# Changing a minibinder against an ABM domain-containing protein

The target is an ABM domain-containing protein from Symbiodiniaceae.

Target sequence: MSAPVRVCASFNVRSTALPEFCEAAGNIVSHAGAEQQCRSFGIHRELGWLRQVSNEAQNLFMVVQEWESSTALEEHVRSPAAMEFDHQLKDGNMLASAPNLSLFGPDLSVADLRTLAAEARAGGDQDEISPVSDEAQSTLGYGGDQRGYMRATESRRPAAKERPARGSRSGPAWK

Starting minibinder: SAEIARLLFIMLGEFVPPGPYDGGYSREADERYFRRLRAAAEVVRREDPSAEPQIRRMERAYEEYKRRRR

Every structure and outcome here is a computed prediction, and nothing has been measured in a lab.

## The binder's loop and flanking helices

What happens with G23V+E28P, in the binder's loop and second helix?

The variant ranks worse than the starting design. Neither is placed on the target with confidence, so contacts cannot explain the result. Valine restricts a loop more than glycine, and proline can disrupt a helix, so either change could be responsible.

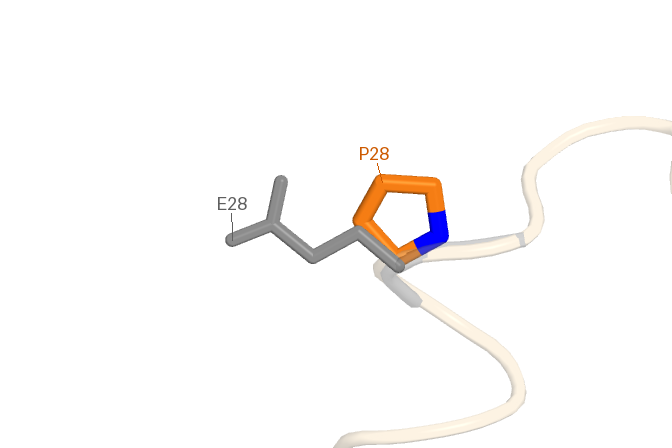
The binder's E28P is shown with the old binder overlaid on the new pose and no target residue near enough to draw, in close-up colours of gray for the old side chain, orange for the new and blue for target residues. The close-ups each come from a single predicted structure, whose polar contacts are dashed; the text goes by what most predictions agree on, which may be fewer bonds.

How does L7R, in the first helix, fare?

It comes out behind the start in the prediction. A hydrophobic side chain becomes long and positively charged, but the binder's placement remains too uncertain to say what either touches.

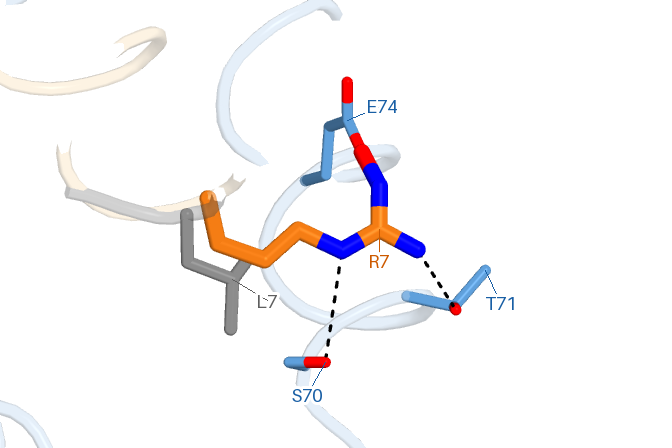
The binder's L7R appears beside target Ser70, Thr71 and Glu74, with the old binder overlaid on the new pose.

What about Y25F, in the loop?

The ranking is about the same, and the starting design stays. Removing the ring's hydroxyl still leaves the binder without a reliable position on the target.

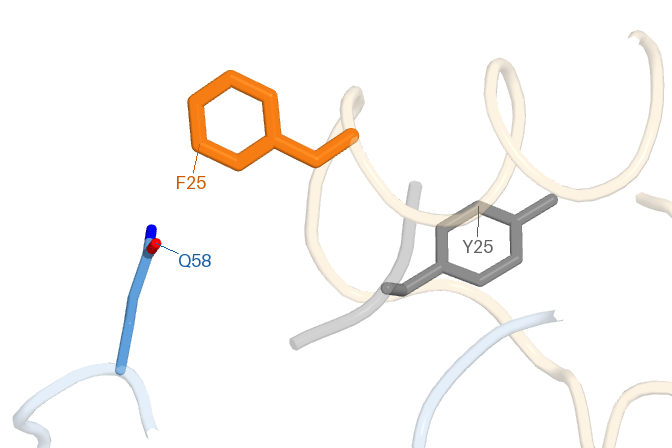
The binder's Y25F appears near target Gln58, with the old binder overlaid on the new pose.

## Along the target's helices and strand

What comes of E14R+S26A, one change in each of the binder's first two helices?

This variant ranks far better and becomes the best design so far. The binder now has a defined placement. Its Arg14 forms a salt bridge with target Asp86, rests against that residue and Val77, and hydrogen-bonds to the Val77 backbone. The binder's Ala26 sits against Ser97 in a target loop.

Arginine plausibly suits an acidic neighbour that would repel glutamate, and alanine favors a helix more than serine does. Because the changes come together, neither can take the credit alone.

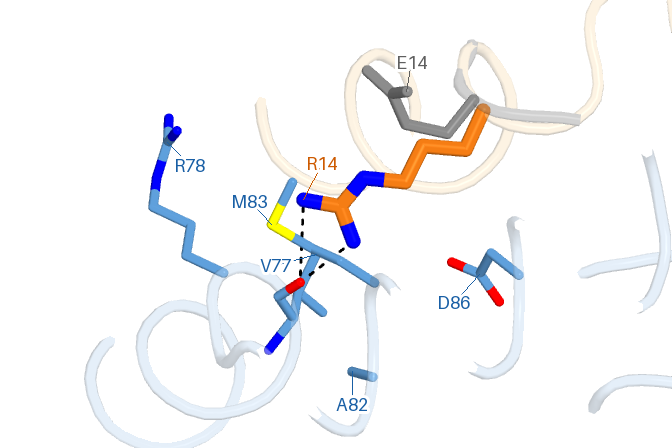
The binder's E14R appears among target Val77, Arg78, Ala82, Met83 and Asp86, with the old binder overlaid on the new pose.

Where does V16I, in the binder's loop, leave the design?

It comes out ahead in the prediction and is kept. The binder's Val16 only grazes target Lys90, whereas Ile16 hydrogen-bonds to it through its own backbone. The binder also repositions, and its Asp22 gains a salt bridge with the target's Arg14. The larger side chain probably acts indirectly, by changing how the loop settles.

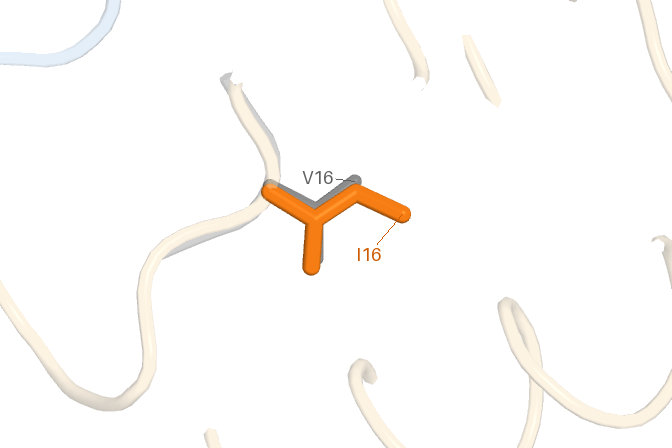
The binder's V16I is shown with no target residue close enough to draw.

How does R36K, in the second helix, compare?

The variant ranks better, making it the best design so far. The binder's Arg36 hydrogen-bonds to Ser102 and the Leu101 backbone in a target strand. With some movement of the binder, Lys36 keeps those bonds and adds one to target Asn100. Lysine's compact charged tip may fit among these groups more easily than arginine's broad one.

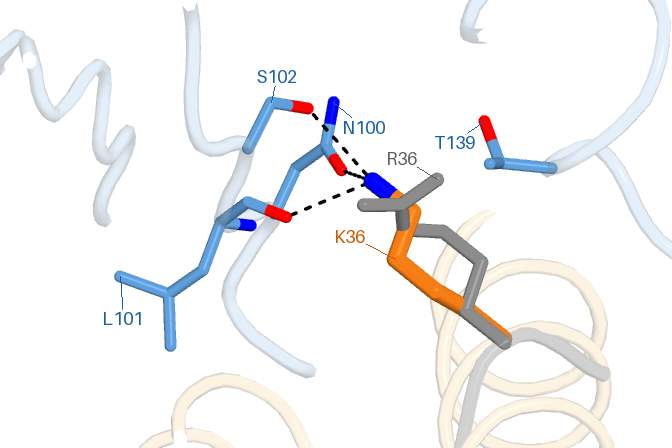
The binder's R36K appears with target Asn100, Leu101, Ser102 and Thr139.

What follows from F15S+A39G, in the first and second helices?

The pair falls far behind in the prediction. The binder's Phe15 nestles among target Phe11, Asp86, Leu89, Pro99 and Leu101, while Ser15 reaches only Pro99. Position 39 has no lasting target contact either way. The binder moves, losing its contacts from Met11 to target Leu103, Ile16 to Lys90 and Arg32 to Asn100.

Emptying a largely hydrophobic pocket is the likely cost, although glycine may also weaken the second helix.

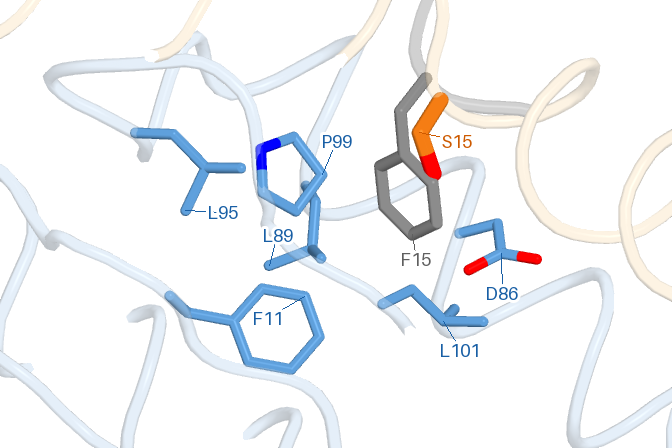
The binder's F15S appears among target Phe11, Asp86, Leu89, Leu95, Pro99 and Leu101.

What does L7H do in the first helix?

It ranks far worse. The binder's Leu7 lies against target Ser70, Glu74 and Leu103, and His7 no longer reaches Leu103. The binder's Ile4 also loses touch with Leu103, as does Phe15 with target Leu89 and Arg32 with target Asn100. A flat, polar ring seems a poor substitute for leucine here, in keeping with the earlier result for polar arginine.

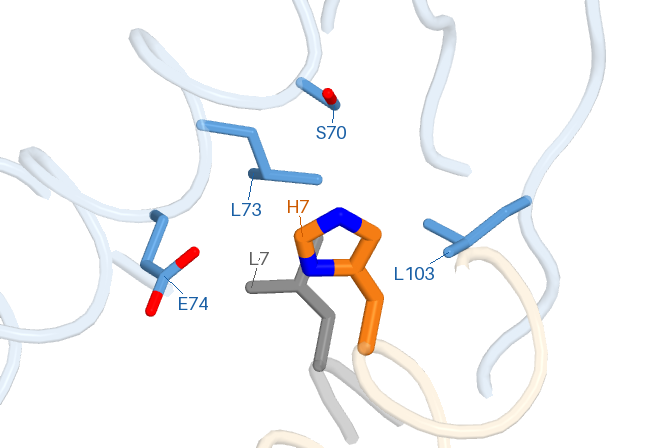
The binder's L7H appears with target Ser70, Leu73, Glu74 and Leu103.

## Around the target's loop and adjoining strand

How does G23T+R32E, in the binder's loop and second helix, turn out?

This variant comes out behind in the prediction. The binder's Gly23 makes a backbone-to-backbone hydrogen bond with target Ala96, and Thr23 still bonds to the Ala96 backbone. The binder's Arg32 leans on target Asn100, whereas Glu32 finds no consistent partner. Its Tyr25 gains a contact with target Glu56. The loss at position 32 or a less flexible loop could each explain the drop.

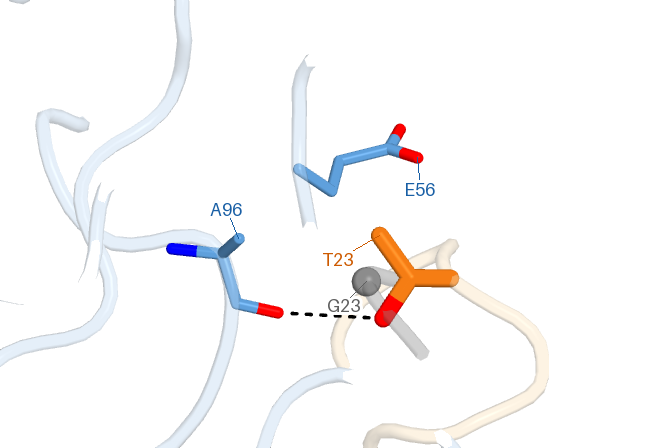
The binder's G23T appears with target Glu56 and Ala96.

What is the effect of L12I, in the first helix?

It ranks worse. Both binder side chains touch target Leu101, so the contacts do not explain the difference. Isoleucine branches closer to the backbone, which may suit the helix or the local fit less well.

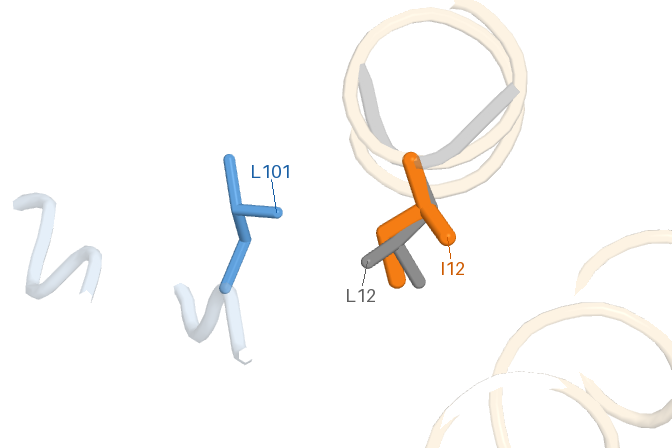
The binder's L12I appears beside target Leu101.

What about D30F+R35V, both in the second helix?

The prediction puts this variant far behind. The binder's Asp30 hydrogen-bonds to the backbone of target Ala98, which Phe30 can only lie against. Position 35 has no regular target contact before or after. As the binder moves, its Gly23, Ala26 and Arg32 lose hold of target Ala96, Ser97 and Asn100, respectively, and its Arg57 approaches the similarly charged target Lys90. Either change may contribute to loosening the grip on this loop.

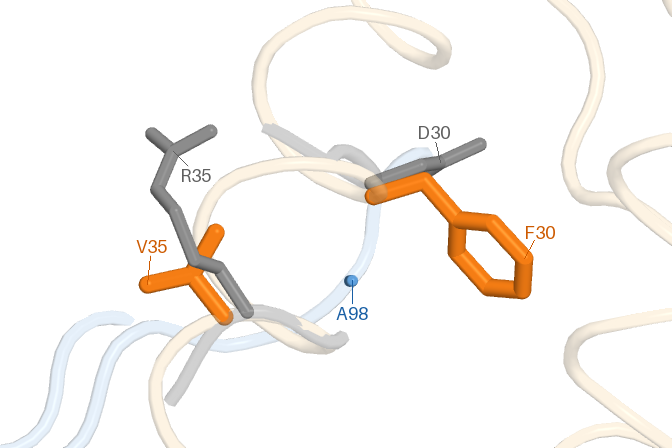
The binder's D30F+R35V appears with target Ala98, with the old binder overlaid on the new pose.

How does the design respond to F34Q, in the same helix?

It ranks far worse. Neither side chain at binder position 34 keeps contact with the target, yet the binder's Ala26 loses target Ser97 and its Asp30 loses the bond to the Ala98 backbone. Phenylalanine may support the binder's own fold, holding these neighbours in place in a way polar glutamine cannot.

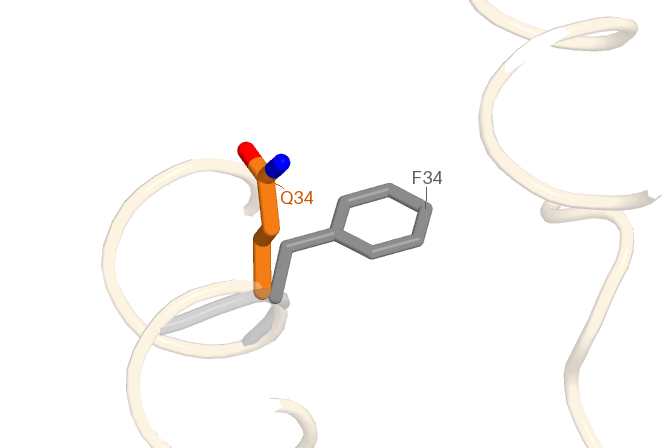
The binder's F34Q is shown with no target residue close enough to draw.

What happens with P18D, in the binder's loop?

The variant comes out ahead in the prediction and is carried forward. The binder's Pro18 has no persistent target contact, but Asp18 forms a salt bridge with target Lys90 as the binder adjusts its position. A negative charge beside this lysine, which the binder's Ile16 backbone already engages, is a plausible source of the gain.

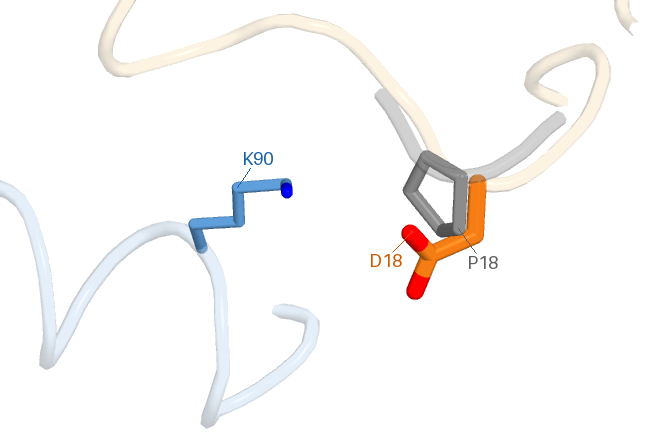
The binder's P18D appears with target Lys90.

How does D30F fare alone?

It ranks worse than the best design so far. Again the binder's hydrogen bond to the target's Ala98 backbone gives way to simple contact, the binder moves, and its Arg57 nears target Lys90. Its Tyr21 loses target Ala98, and its Gly23 loses the bond to Ala96. This suggests that the loop needs a polar partner here more than added bulk. The drop is smaller than with D30F+R35V, though that comparison predates P18D.

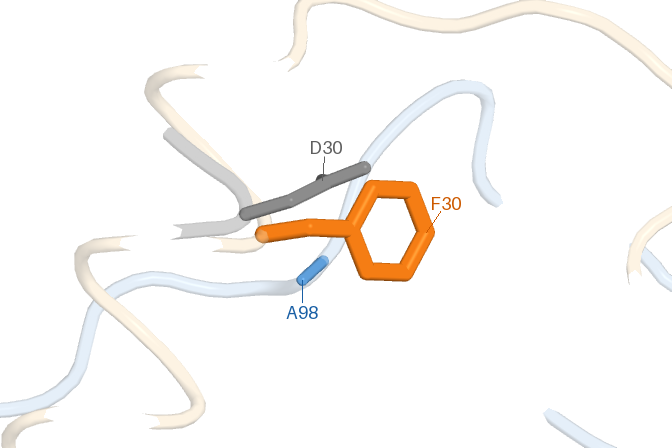
The binder's D30F appears beside target Ala98, with the old binder overlaid on the new pose.

## The first two binder helices

What does R6Y bring to the first helix?

It comes out about level in the prediction and is not kept. The binder's Arg6 forms a salt bridge with target Glu74 but lies near the positive Arg78. Tyr6 hydrogen-bonds to target Arg78 instead, and the binder moves. Losing an attraction may be offset by relieving a repulsion and adding the new bond.

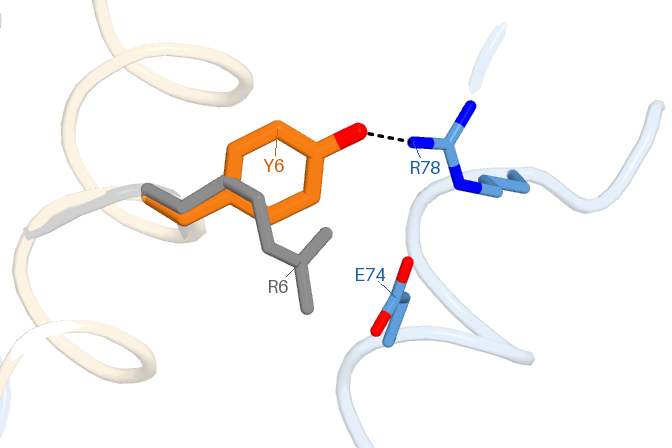
The binder's R6Y appears with target Glu74 and Arg78.

How does R46Q, late in the second helix, compare?

The ranking hardly changes, so the binder keeps Arg46. The placement alters, but neither side chain engages the target consistently, which may be why removing the charge matters little.

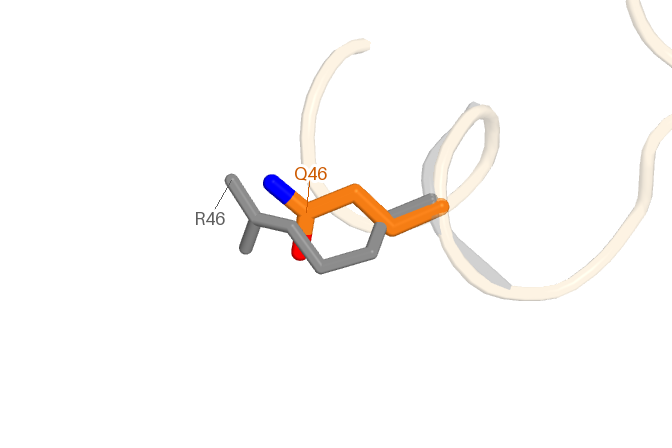
The binder's R46Q is shown with the old binder overlaid on the new pose and no target residue close enough to draw.

What comes of L12E, in the first helix?

This variant ranks far worse. The binder's Glu12 still touches target Leu101, as Leu12 does, but sets a charge against a hydrophobic side chain. The binder moves, its Lys36 loses the bond to target Ser102, and its Tyr25 picks up target Glu56. Together with the milder setback from isoleucine, this suggests that both hydrophobicity and shape matter here.

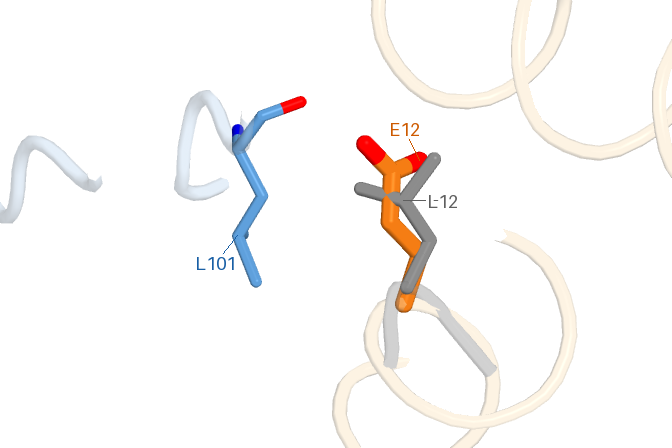
The binder's L12E appears beside target Leu101.

And E47F, late in the second helix?

It ranks about the same and is left out. The binder's position changes, but neither Glu47 nor Phe47 holds a target contact, so the ring appears to have little to offer there.

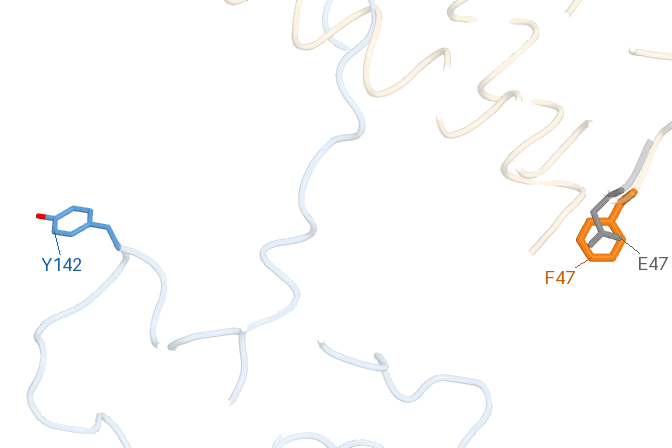
The binder's E47F appears near target Tyr142.

## The interface as a whole

The best design overall carries E14R+V16I+P18D+S26A+R36K. It ranks far better than the start, and its interface is predicted with confidence.

Final minibinder: SAEIARLLFIMLGRFIPDGPYDGGYAREADERYFRKLRAAAEVVRREDPSAEPQIRRMERAYEEYKRRRR

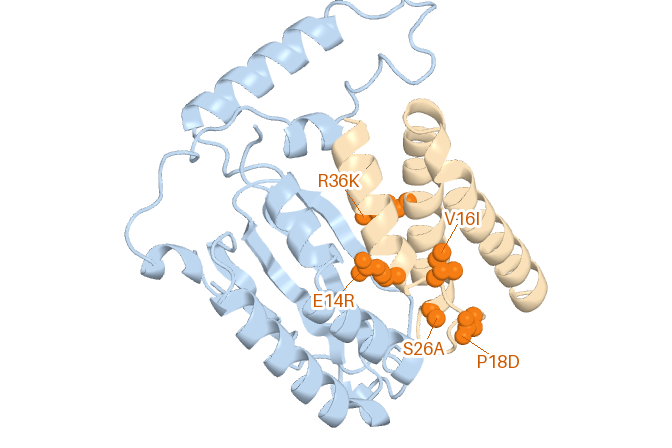
The whole final complex has the target in pale blue, the binder in pale orange and the side chains that differ from the start as orange spheres.

What does this target want from a binder?

The predictions favor a hydrophobic face on the binder's first helix. Leu7 lies against target Ser70 and Glu74, Leu8 and Leu12 against Leu101, and Met11 against Leu73, Val77 and Leu103. The binder's Phe15 fills the pocket lined by target Phe11, Leu89, Leu95 and Pro99.

Around that face, they favor matched charges: binder Arg14 with target Asp86, binder Asp18 with target Lys90, and binder Asp22 with target Arg14. Isoleucine is preferred to valine at binder position 16. Along the target's loop and strand, the preferred design uses backbone hydrogen bonds, from binder Gly23 to Ala96 and binder Asp30 to Ala98, while binder Lys36 bonds to Asn100, Leu101 and Ser102. Small binder Ala26 fits against target Ser97, although its own contribution, like that of Arg14, is not isolated.

The predictions argue against polar replacements for binder Leu7, Leu12 and Phe34, and probably Phe15. They also disfavor isoleucine at position 12 and a bulky hydrophobic ring at position 30. Binder positions 6, 46 and 47 tolerate the changes tried, with no predicted gain.